# Varying a minibinder against a bacterial helix-turn-helix transcriptional regulator

The target was a bacterial helix-turn-helix transcriptional regulator.

Target sequence: MNLAKLRGVLAEKGITQRELAKKLGLTTKSVNAKLNGRCKISVDEAASMSKILELKEPSRIFFD

Starting binder sequence: SLFGKMEELAAMMRRYGAKVELEPEKLEIEIKRNGHVIEVKVEVVDGRPSIEIKFDGKSVTIDMAGLNAEEQLEKMDKLIMLTNILVLEIA

Modelled complex:
Amino acid sequence: MNLAKLRGVLAEKGITQRELAKKLGLTTKSVNAKLNGRCKISVDEAASMSKILELKEPSRIFFD
Amino acid sequence: SLFGKMEELAAMMRRYGAKVELEPEKLEIEIKRNGHVIEVKVEVVDGRPSIEIKFDGKSVTIDMAGLNAEEQLEKMDKLIMLTNILVLEIA
């Protein structure tokens, strides 16, 4: 899983971790932990992030 | 039911033209598009499902140990969603 690319997408789109947490139904603390590799991103969260962030190539993030 | 979700995923992938093998305790899916390969395997051993998803040979295995039946079905719904997203990526 390429967390650096995922964080890069957030920065490029101007989406804060707080905004992402709200859309995922998670706490900001939980999202921060996931984006920094302290907590795992589940399959369901990967699917939701792909949709929310409109990822063009989700395979390059989640199947690195 | 778990098999019902496996049938749902199988039917969806067959409509995309994937190669699908479905058995009571095993689902194997392969689709090739535009130089990419997506593979999905759901296998049930002793009532315990496991999921493996591959994209161009890179795999993620989802451990479903400790999940109750409802939680397993929710994971299958998300597998179906993610599989569809990946197929649309390579369409």
């Amino acid at each position: 899983m390429n967390l650096a690319k995922l964080r890069g997408v957030l920065a490029e789109k101007g989406i804060t971790q707080r905004e992402l947490a709200k859309k995922l139904g998670l706490t900001t603390k939980s999202v921060n932990a996931k984006l920094n590799g302290r907590c795992k991103i589940s399959v369901d969260e990967a699917a939701s992030m792909s949709k929310i962030l409109e990822l063009k190539e989700p395979s390059r993030i989640f199947f690195d | 039911s778990l098999f019902g979700k496996m049938e749902e995923l199988a039917a969806m992938m067959r409509r995309y033209g994937a190669k699908v093998e479905l058995e009571p305790e095993k689902l194997e899916i392969e689709i090739k598009r535009n130089g990419h390969v997506i593979e999905v395997k759901v296998e049930v051993v002793d009532g315990r499902p496991s999921i493996e998803i591959k994209f161009d040979g890179k795999s993620v295995t989802i451990d479903m140990a400790g999940l109750n039946a409802e939680e397993q079905l929710e994971k299958m719904d998300k597998l179906i969603m993610l599989t569809n997203i990946l197929v649309l990526e390579i369409a």

All structures and binding outcomes here were computed predictions, not laboratory measurements.

## Methionine 81 to arginine, glutamate 89 to glutamine

Both changes lay in the binder's second helix, where Met81 touched target Ala47, and Glu89 met target Glu57 and Pro58 while hydrogen bonding to target Ser59. The variant was a poorer predicted binder, so the starting design remained the current lead. No reliable bound arrangement emerged, leaving no contacts to explain the loss.

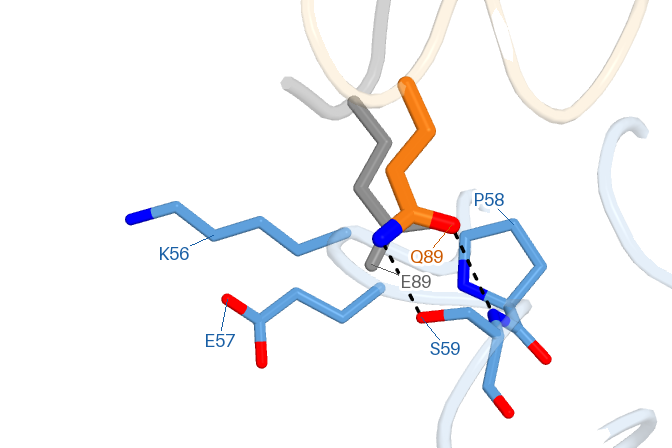
Glutamate 89 to glutamine near target Glu57, Pro58 and Ser59, with the old side chain gray, the new one orange and target residues blue. These views use one predicted model apiece and draw its polar contacts as dashes; some don't hold up in repeat predictions, and the text doesn't count them.

## Isoleucine 31 to leucine, isoleucine 53 to leucine

Leucines replaced binder Ile31, on strand 2 without lasting target contact, and Ile53, on strand 4 against target Phe63. This variant was predicted to bind far more tightly and became the current lead.

Leu31 stayed out of the interface, while Leu53 reached target Val43 as well as Phe63. Binder Val60 gained target Ser42 and Val43, and binder Lys78 gained target Ala47, although helix contacts with target Ser50 and Pro58 were lost. Leucine's different branching may have fitted the hydrophobic patch better, but neither change was tested alone.

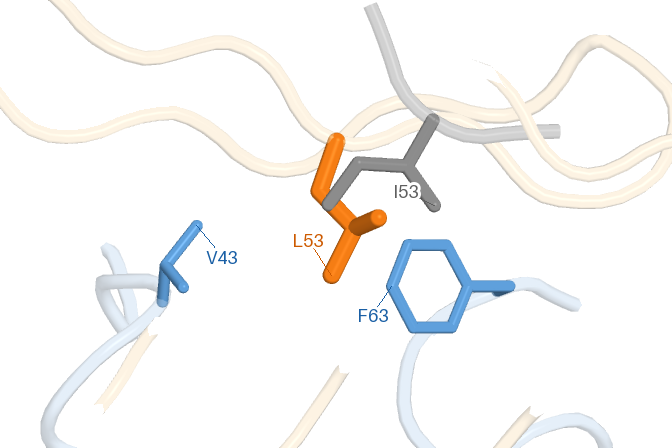
Isoleucine 53 to leucine beside target Val43 and Phe63.

## Threonine 61 to phenylalanine, glutamate 89 to histidine

Binder Thr61, on strand 5, shared a backbone hydrogen bond with target Val43, and binder Glu89 bonded to target Ser59. Replacing them with phenylalanine and histidine was predicted to weaken binding greatly, and neither change was kept. The complex could not be modelled reliably; the new rings may have disturbed either attachment.

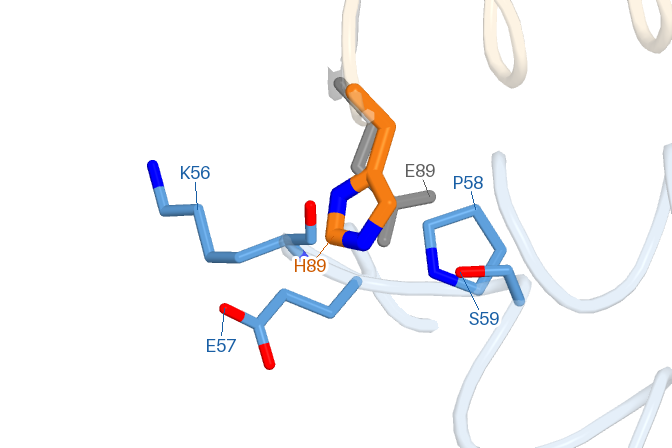
Glutamate 89 to histidine near target Glu57, Pro58 and Ser59.

## Valine 60 to isoleucine

Isoleucine added a carbon to binder Val60, which lay on strand 5 against target Ser42, Val43 and Phe63. The variant was a better predicted binder and became the current lead. Ile60 touched only target Val43 and Phe63, and binder Leu82 lost target Phe63. A snugger hydrophobic fit was possible, but the contacts did not explain the gain.

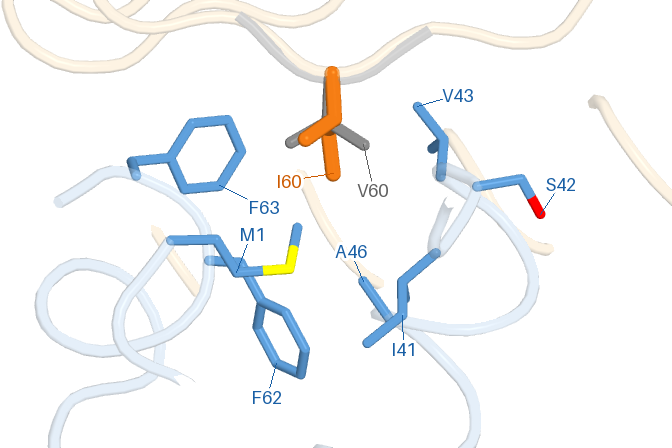
Valine 60 to isoleucine among target Ser42, Val43 and Phe63.

## Serine 59 to glycine, isoleucine 60 to arginine

On strand 5, the binder's Ser59 only grazed target Phe63, while Ile60 rested on target Val43 and Phe63. With glycine and arginine there, the variant was expected to be a much weaker binder and was dropped.

Arg60 retained those partners, reached target Met1 and hydrogen bonded to the backbone of target Phe62, while binder Leu79 lost target Val43. The new contacts may not have repaid the cost of placing a charge in a greasy patch, or glycine may have loosened the strand.

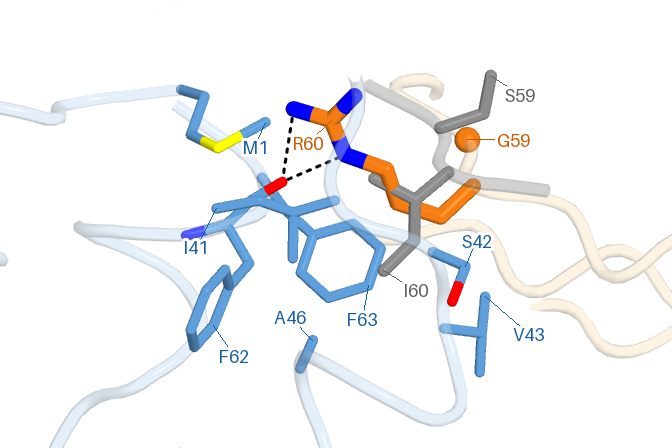
Serine 59 to glycine and isoleucine 60 to arginine, with target Met1, Val43, Phe62 and Phe63.

## Phenylalanine 55 to asparagine, leucine 79 to isoleucine

Asparagine replaced binder Phe55, on strand 4 against target Ser59 and Phe63, and isoleucine replaced the helical Leu79, against target Val43. The pair was far inferior by the score and was discarded.

Ile79 still met target Val43, but Asn55 retained only target Phe63. Packing shifted elsewhere too, with binder Leu53 losing target Val43. A small polar side chain probably covered this surface poorly, though isoleucine is also less favorable than leucine in a helix.

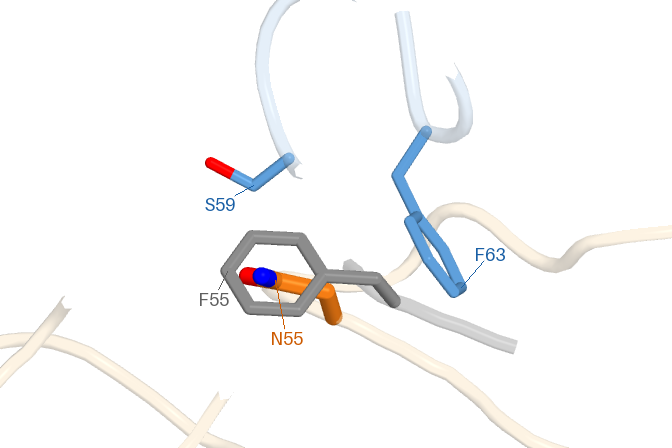
Phenylalanine 55 to asparagine beside target Ser59 and Phe63.

## Isoleucine 62 to leucine, glutamate 89 to arginine

Binder Ile62, on strand 5, touched target Val43 and Asp44; binder Glu89 bonded to target Ser59 near the similarly charged target Glu57. Leucine and arginine left predicted binding about the same, and the current lead stood.

Leu62 added target Ser42, binder Ile51 reached target Val43, and Arg89 traded the glutamate's contacts for a hydrogen bond to the backbone of target Lys56. Relief of charge repulsion may have offset the lost bonds.

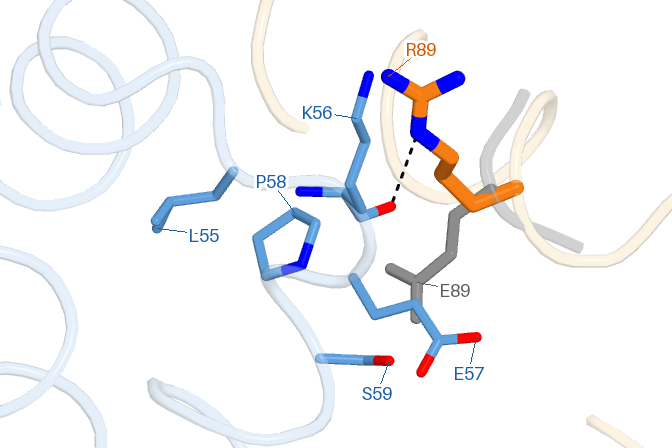
Glutamate 89 to arginine near target Lys56, Glu57 and Ser59.

## Isoleucine 62 to serine, lysine 75 to arginine

Serine replaced binder Ile62, against target Val43 and Asp44, and arginine replaced the helical Lys75, which formed a salt bridge with that aspartate. The variant was predicted to bind about as tightly and was not adopted. Ser62 hydrogen bonded to target Asp44 and the backbone of target Val43, while Arg75 preserved the bridge. Polar bonds plausibly stood in for the lost packing.

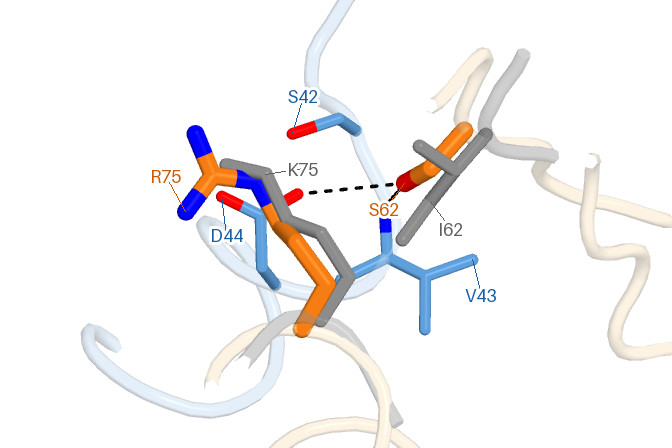
Isoleucine 62 to serine and lysine 75 to arginine, with target Ser42, Val43 and Asp44.

## Phenylalanine 55 to arginine, leucine 86 to tyrosine

Binder Phe55 and Leu86 met target Ser59 and Phe63 from strand and helix respectively. Arginine and tyrosine in their places made a far poorer predicted binder, which was set aside. Its position on the target was uncertain, but added charge or bulk could have disrupted the packing around target Phe63.

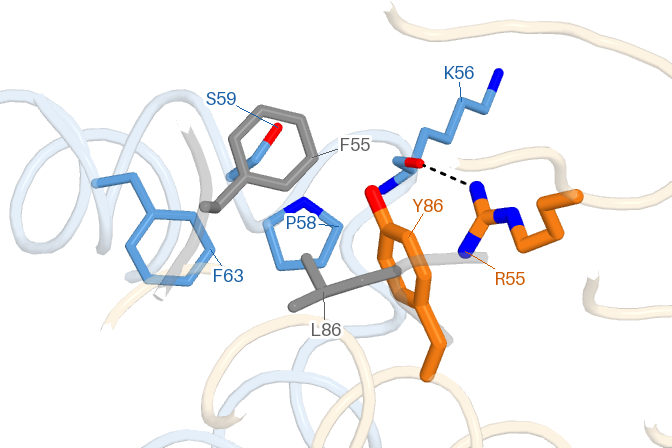
Phenylalanine 55 to arginine and leucine 86 to tyrosine, with target Pro58, Ser59 and Phe63.

## Lysine 58 to threonine, lysine 78 to arginine

Binder Lys58, on strand 5, lay against target Phe63; the helical Lys78 touched target Asp44 and Ala47 and hydrogen bonded to target Ser48. With threonine and arginine, the variant was predicted to bind more weakly and was not kept. Both new residues preserved those contacts, and Thr58 added a hydrogen bond to the backbone of target Phe63, so the contacts left the decline unexplained.

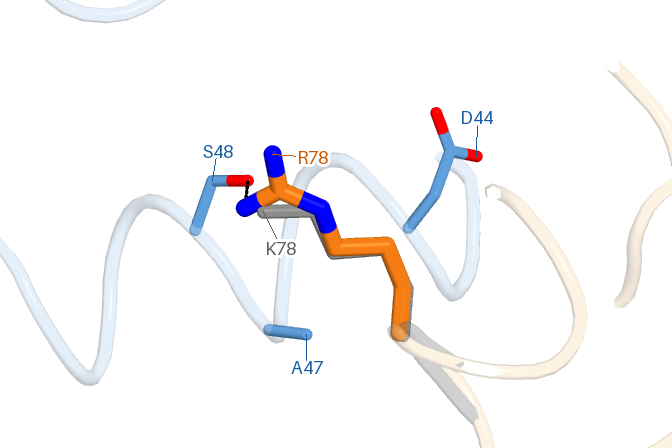
Lysine 78 to arginine beside target Asp44, Ala47 and Ser48.

## Lysine 75 to histidine

Histidine replaced binder Lys75, the salt-bridge partner of target Asp44. The change was predicted to weaken binding, so lysine stayed. His75 hydrogen bonded to the aspartate without forming a salt bridge, and nearby packing rearranged. Histidine is mostly uncharged at neutral pH, and the earlier arginine was tolerated, suggesting that positive charge mattered here.

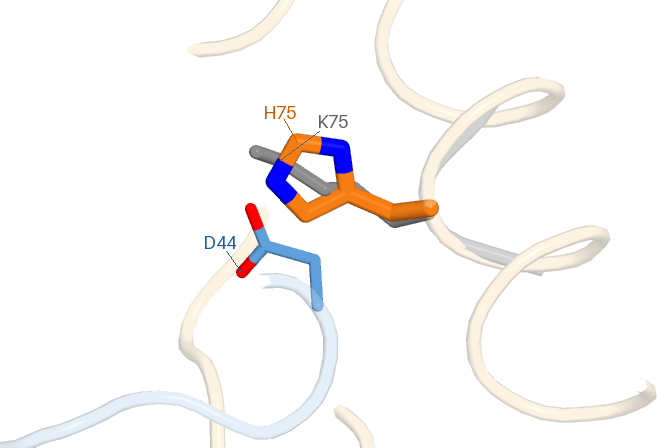
Lysine 75 to histidine beside target Asp44.

## Methionine 81 to glutamine

Binder Met81, on the helix against target Ala47 and Lys51, became glutamine. Predicted binding was essentially unchanged, and the current lead was retained. Gln81 made no persistent target contact, so the methionine's contacts probably contributed little.

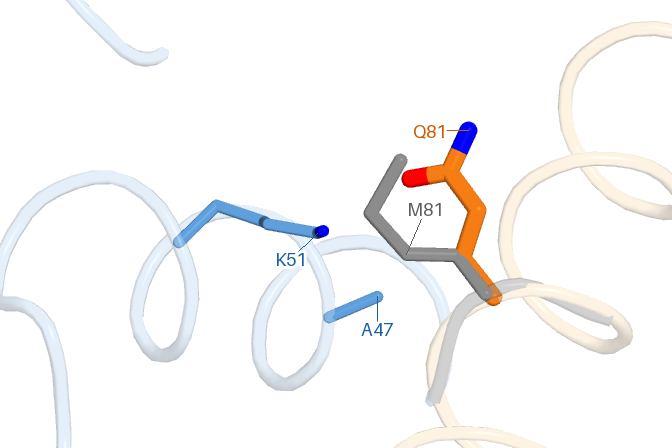
Methionine 81 to glutamine near target Ala47 and Lys51.

## Phenylalanine 55 to methionine

Methionine replaced the ring of binder Phe55, which touched target Ser59 and Phe63. This variant was comparable by the score and was not carried forward. Met55 reached the same partners, suggesting that hydrophobic bulk sufficed without an aromatic ring.

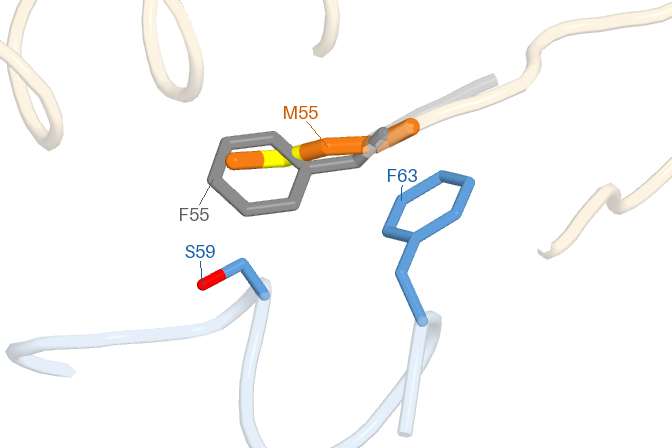
Phenylalanine 55 to methionine beside target Ser59 and Phe63.

## Leucine 86 to serine

Binder Leu86, on the helix against target Ser59 and Phe63, became serine. The variant was predicted to bind far more weakly and was rejected. No dependable complex was obtained. Because this change stood alone, it pointed to Leu86 as an anchor whose hydrophobic bulk serine probably could not replace.

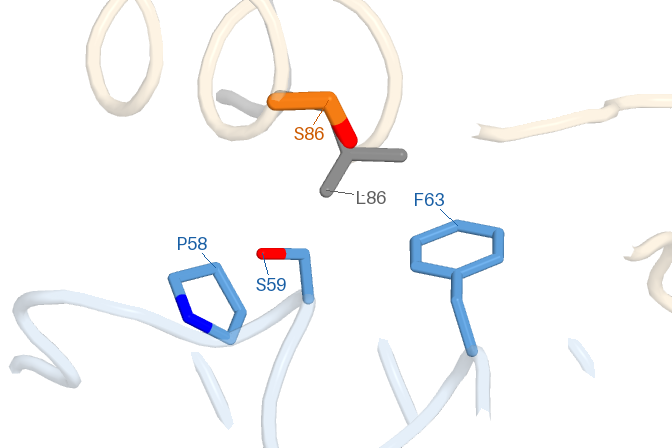
Leucine 86 to serine near target Pro58, Ser59 and Phe63.

## Isoleucine 62 to threonine, isoleucine 85 to methionine

Binder Ile62 touched target Val43 and Asp44, and the helical Ile85 touched target Pro58. Threonine and methionine together were predicted to strengthen binding, and both entered the current lead.

Thr62 hydrogen bonded to target Asp44 and the backbone of target Val43, while Met85 spanned target Ser50 and Pro58. Binder Ile51 and Leu82 gained target Val43 and Pro58 respectively. Ser62 had made the same bonds without a gain, so threonine's strand preference or methionine's reach may have helped; the two were not separated.

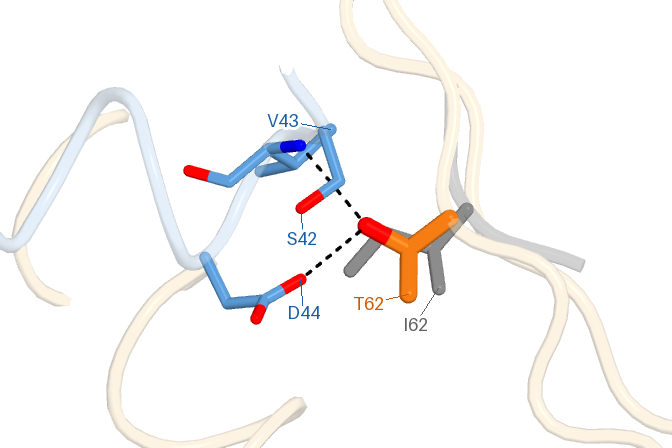
Isoleucine 62 to threonine beside target Ser42, Val43 and Asp44.

## Phenylalanine 55 to tyrosine, glutamate 89 to histidine

Tyrosine replaced binder Phe55, against target Ser59 and Phe63, and histidine replaced binder Glu89, which bonded to that serine's side chain and backbone. Expected to be a weaker binder, the variant was dropped. Tyr55 kept the ring's contacts, but His89 touched only target Glu57. Unlike the earlier arginine, it made no replacement hydrogen bond, a possible reason for the loss.

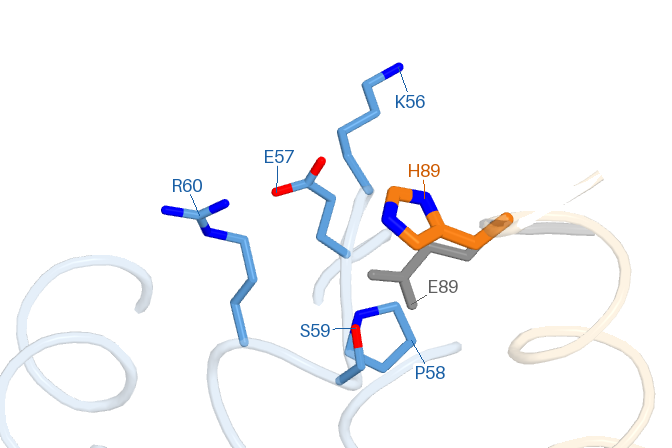
Glutamate 89 to histidine near target Lys56, Glu57 and Ser59.

## Methionine 85 to phenylalanine

Binder Met85, lying across target Ser50 and Pro58, became phenylalanine. The result was a similar predicted binder, so methionine stayed. Phe85 met target Ser50 and Lys51, while binder Leu82 exchanged target Pro58 for Phe63. The two packing arrangements apparently served about equally well.

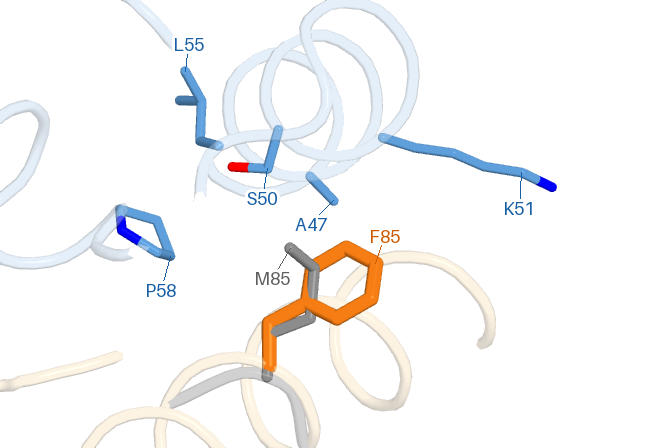
Methionine 85 to phenylalanine among target Ser50, Lys51 and Pro58.

## Phenylalanine 55 to tyrosine

This change only added a hydroxyl to binder Phe55, beside target Ser59 and Phe63. Predicted binding held about level, and the current lead stood. Tyr55 kept both partners. Its tolerance here implicated His89 in the earlier decline when the two were paired.

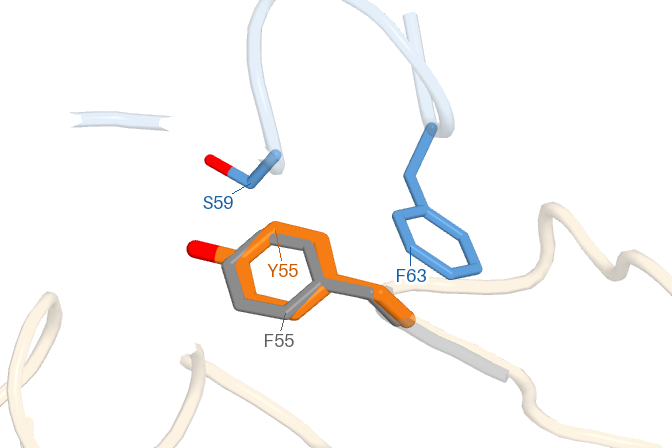
Phenylalanine 55 to tyrosine beside target Ser59 and Phe63.

## Proline 24 to glutamate, isoleucine 60 to alanine

Binder Pro24 sat in a loop without lasting target contact, while Ile60 touched target Val43 and Phe63. With glutamate and alanine, the variant was expected to bind about equally well and was not adopted.

Glu24 stayed out of the interface, and Ala60 retained only target Phe63, which binder Leu82 now also touched. That repacking or the loop change may have compensated, but a large side chain at position 60 did not appear essential.

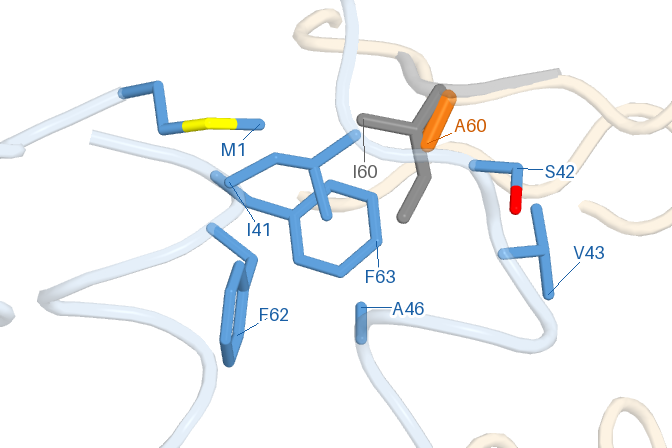
Isoleucine 60 to alanine near target Val43 and Phe63.

## The best design

The best design was predicted to bind far more tightly than the start, with a confidently modelled interface. It carried isoleucine 31 to leucine, isoleucine 53 to leucine, valine 60 to isoleucine, isoleucine 62 to threonine and isoleucine 85 to methionine.

Final binder sequence: SLFGKMEELAAMMRRYGAKVELEPEKLEIELKRNGHVIEVKVEVVDGRPSIELKFDGKSITTDMAGLNAEEQLEKMDKLIMLTNMLVLEIA

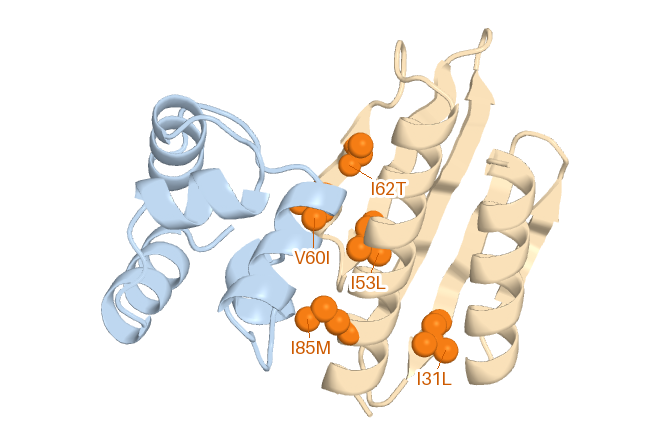
The final complex, with the target pale blue, the binder pale orange and side chains that differ from the start as orange spheres.

## What this target wants from a binder

The predictions favored hydrophobic cover over target Val43 and Phe63, supplied by binder Ile51, Leu53, Phe55, Ile60, Leu79 and Leu86. Position 55 accepted phenylalanine, methionine or tyrosine. Nearby, position 85 accepted methionine or phenylalanine against target Ser50, while Met81 seemed dispensable.

Around target Asp44, they favored a positive side chain at binder position 75. The best design also bonded to the backbone of target Val43 through Thr61 and Thr62, although position 62 tolerated both polar and hydrophobic residues. Position 89 fared best when hydrogen bonding to the target, as glutamate or, in a paired change, arginine.

The predictions argued most directly against serine at binder position 86 and histidine at 75 or 89. Asparagine or arginine at 55, glycine at 59, arginine at 60, phenylalanine at 61, isoleucine at 79 and tyrosine at 86 also warranted caution, though their large predicted losses came only in paired changes.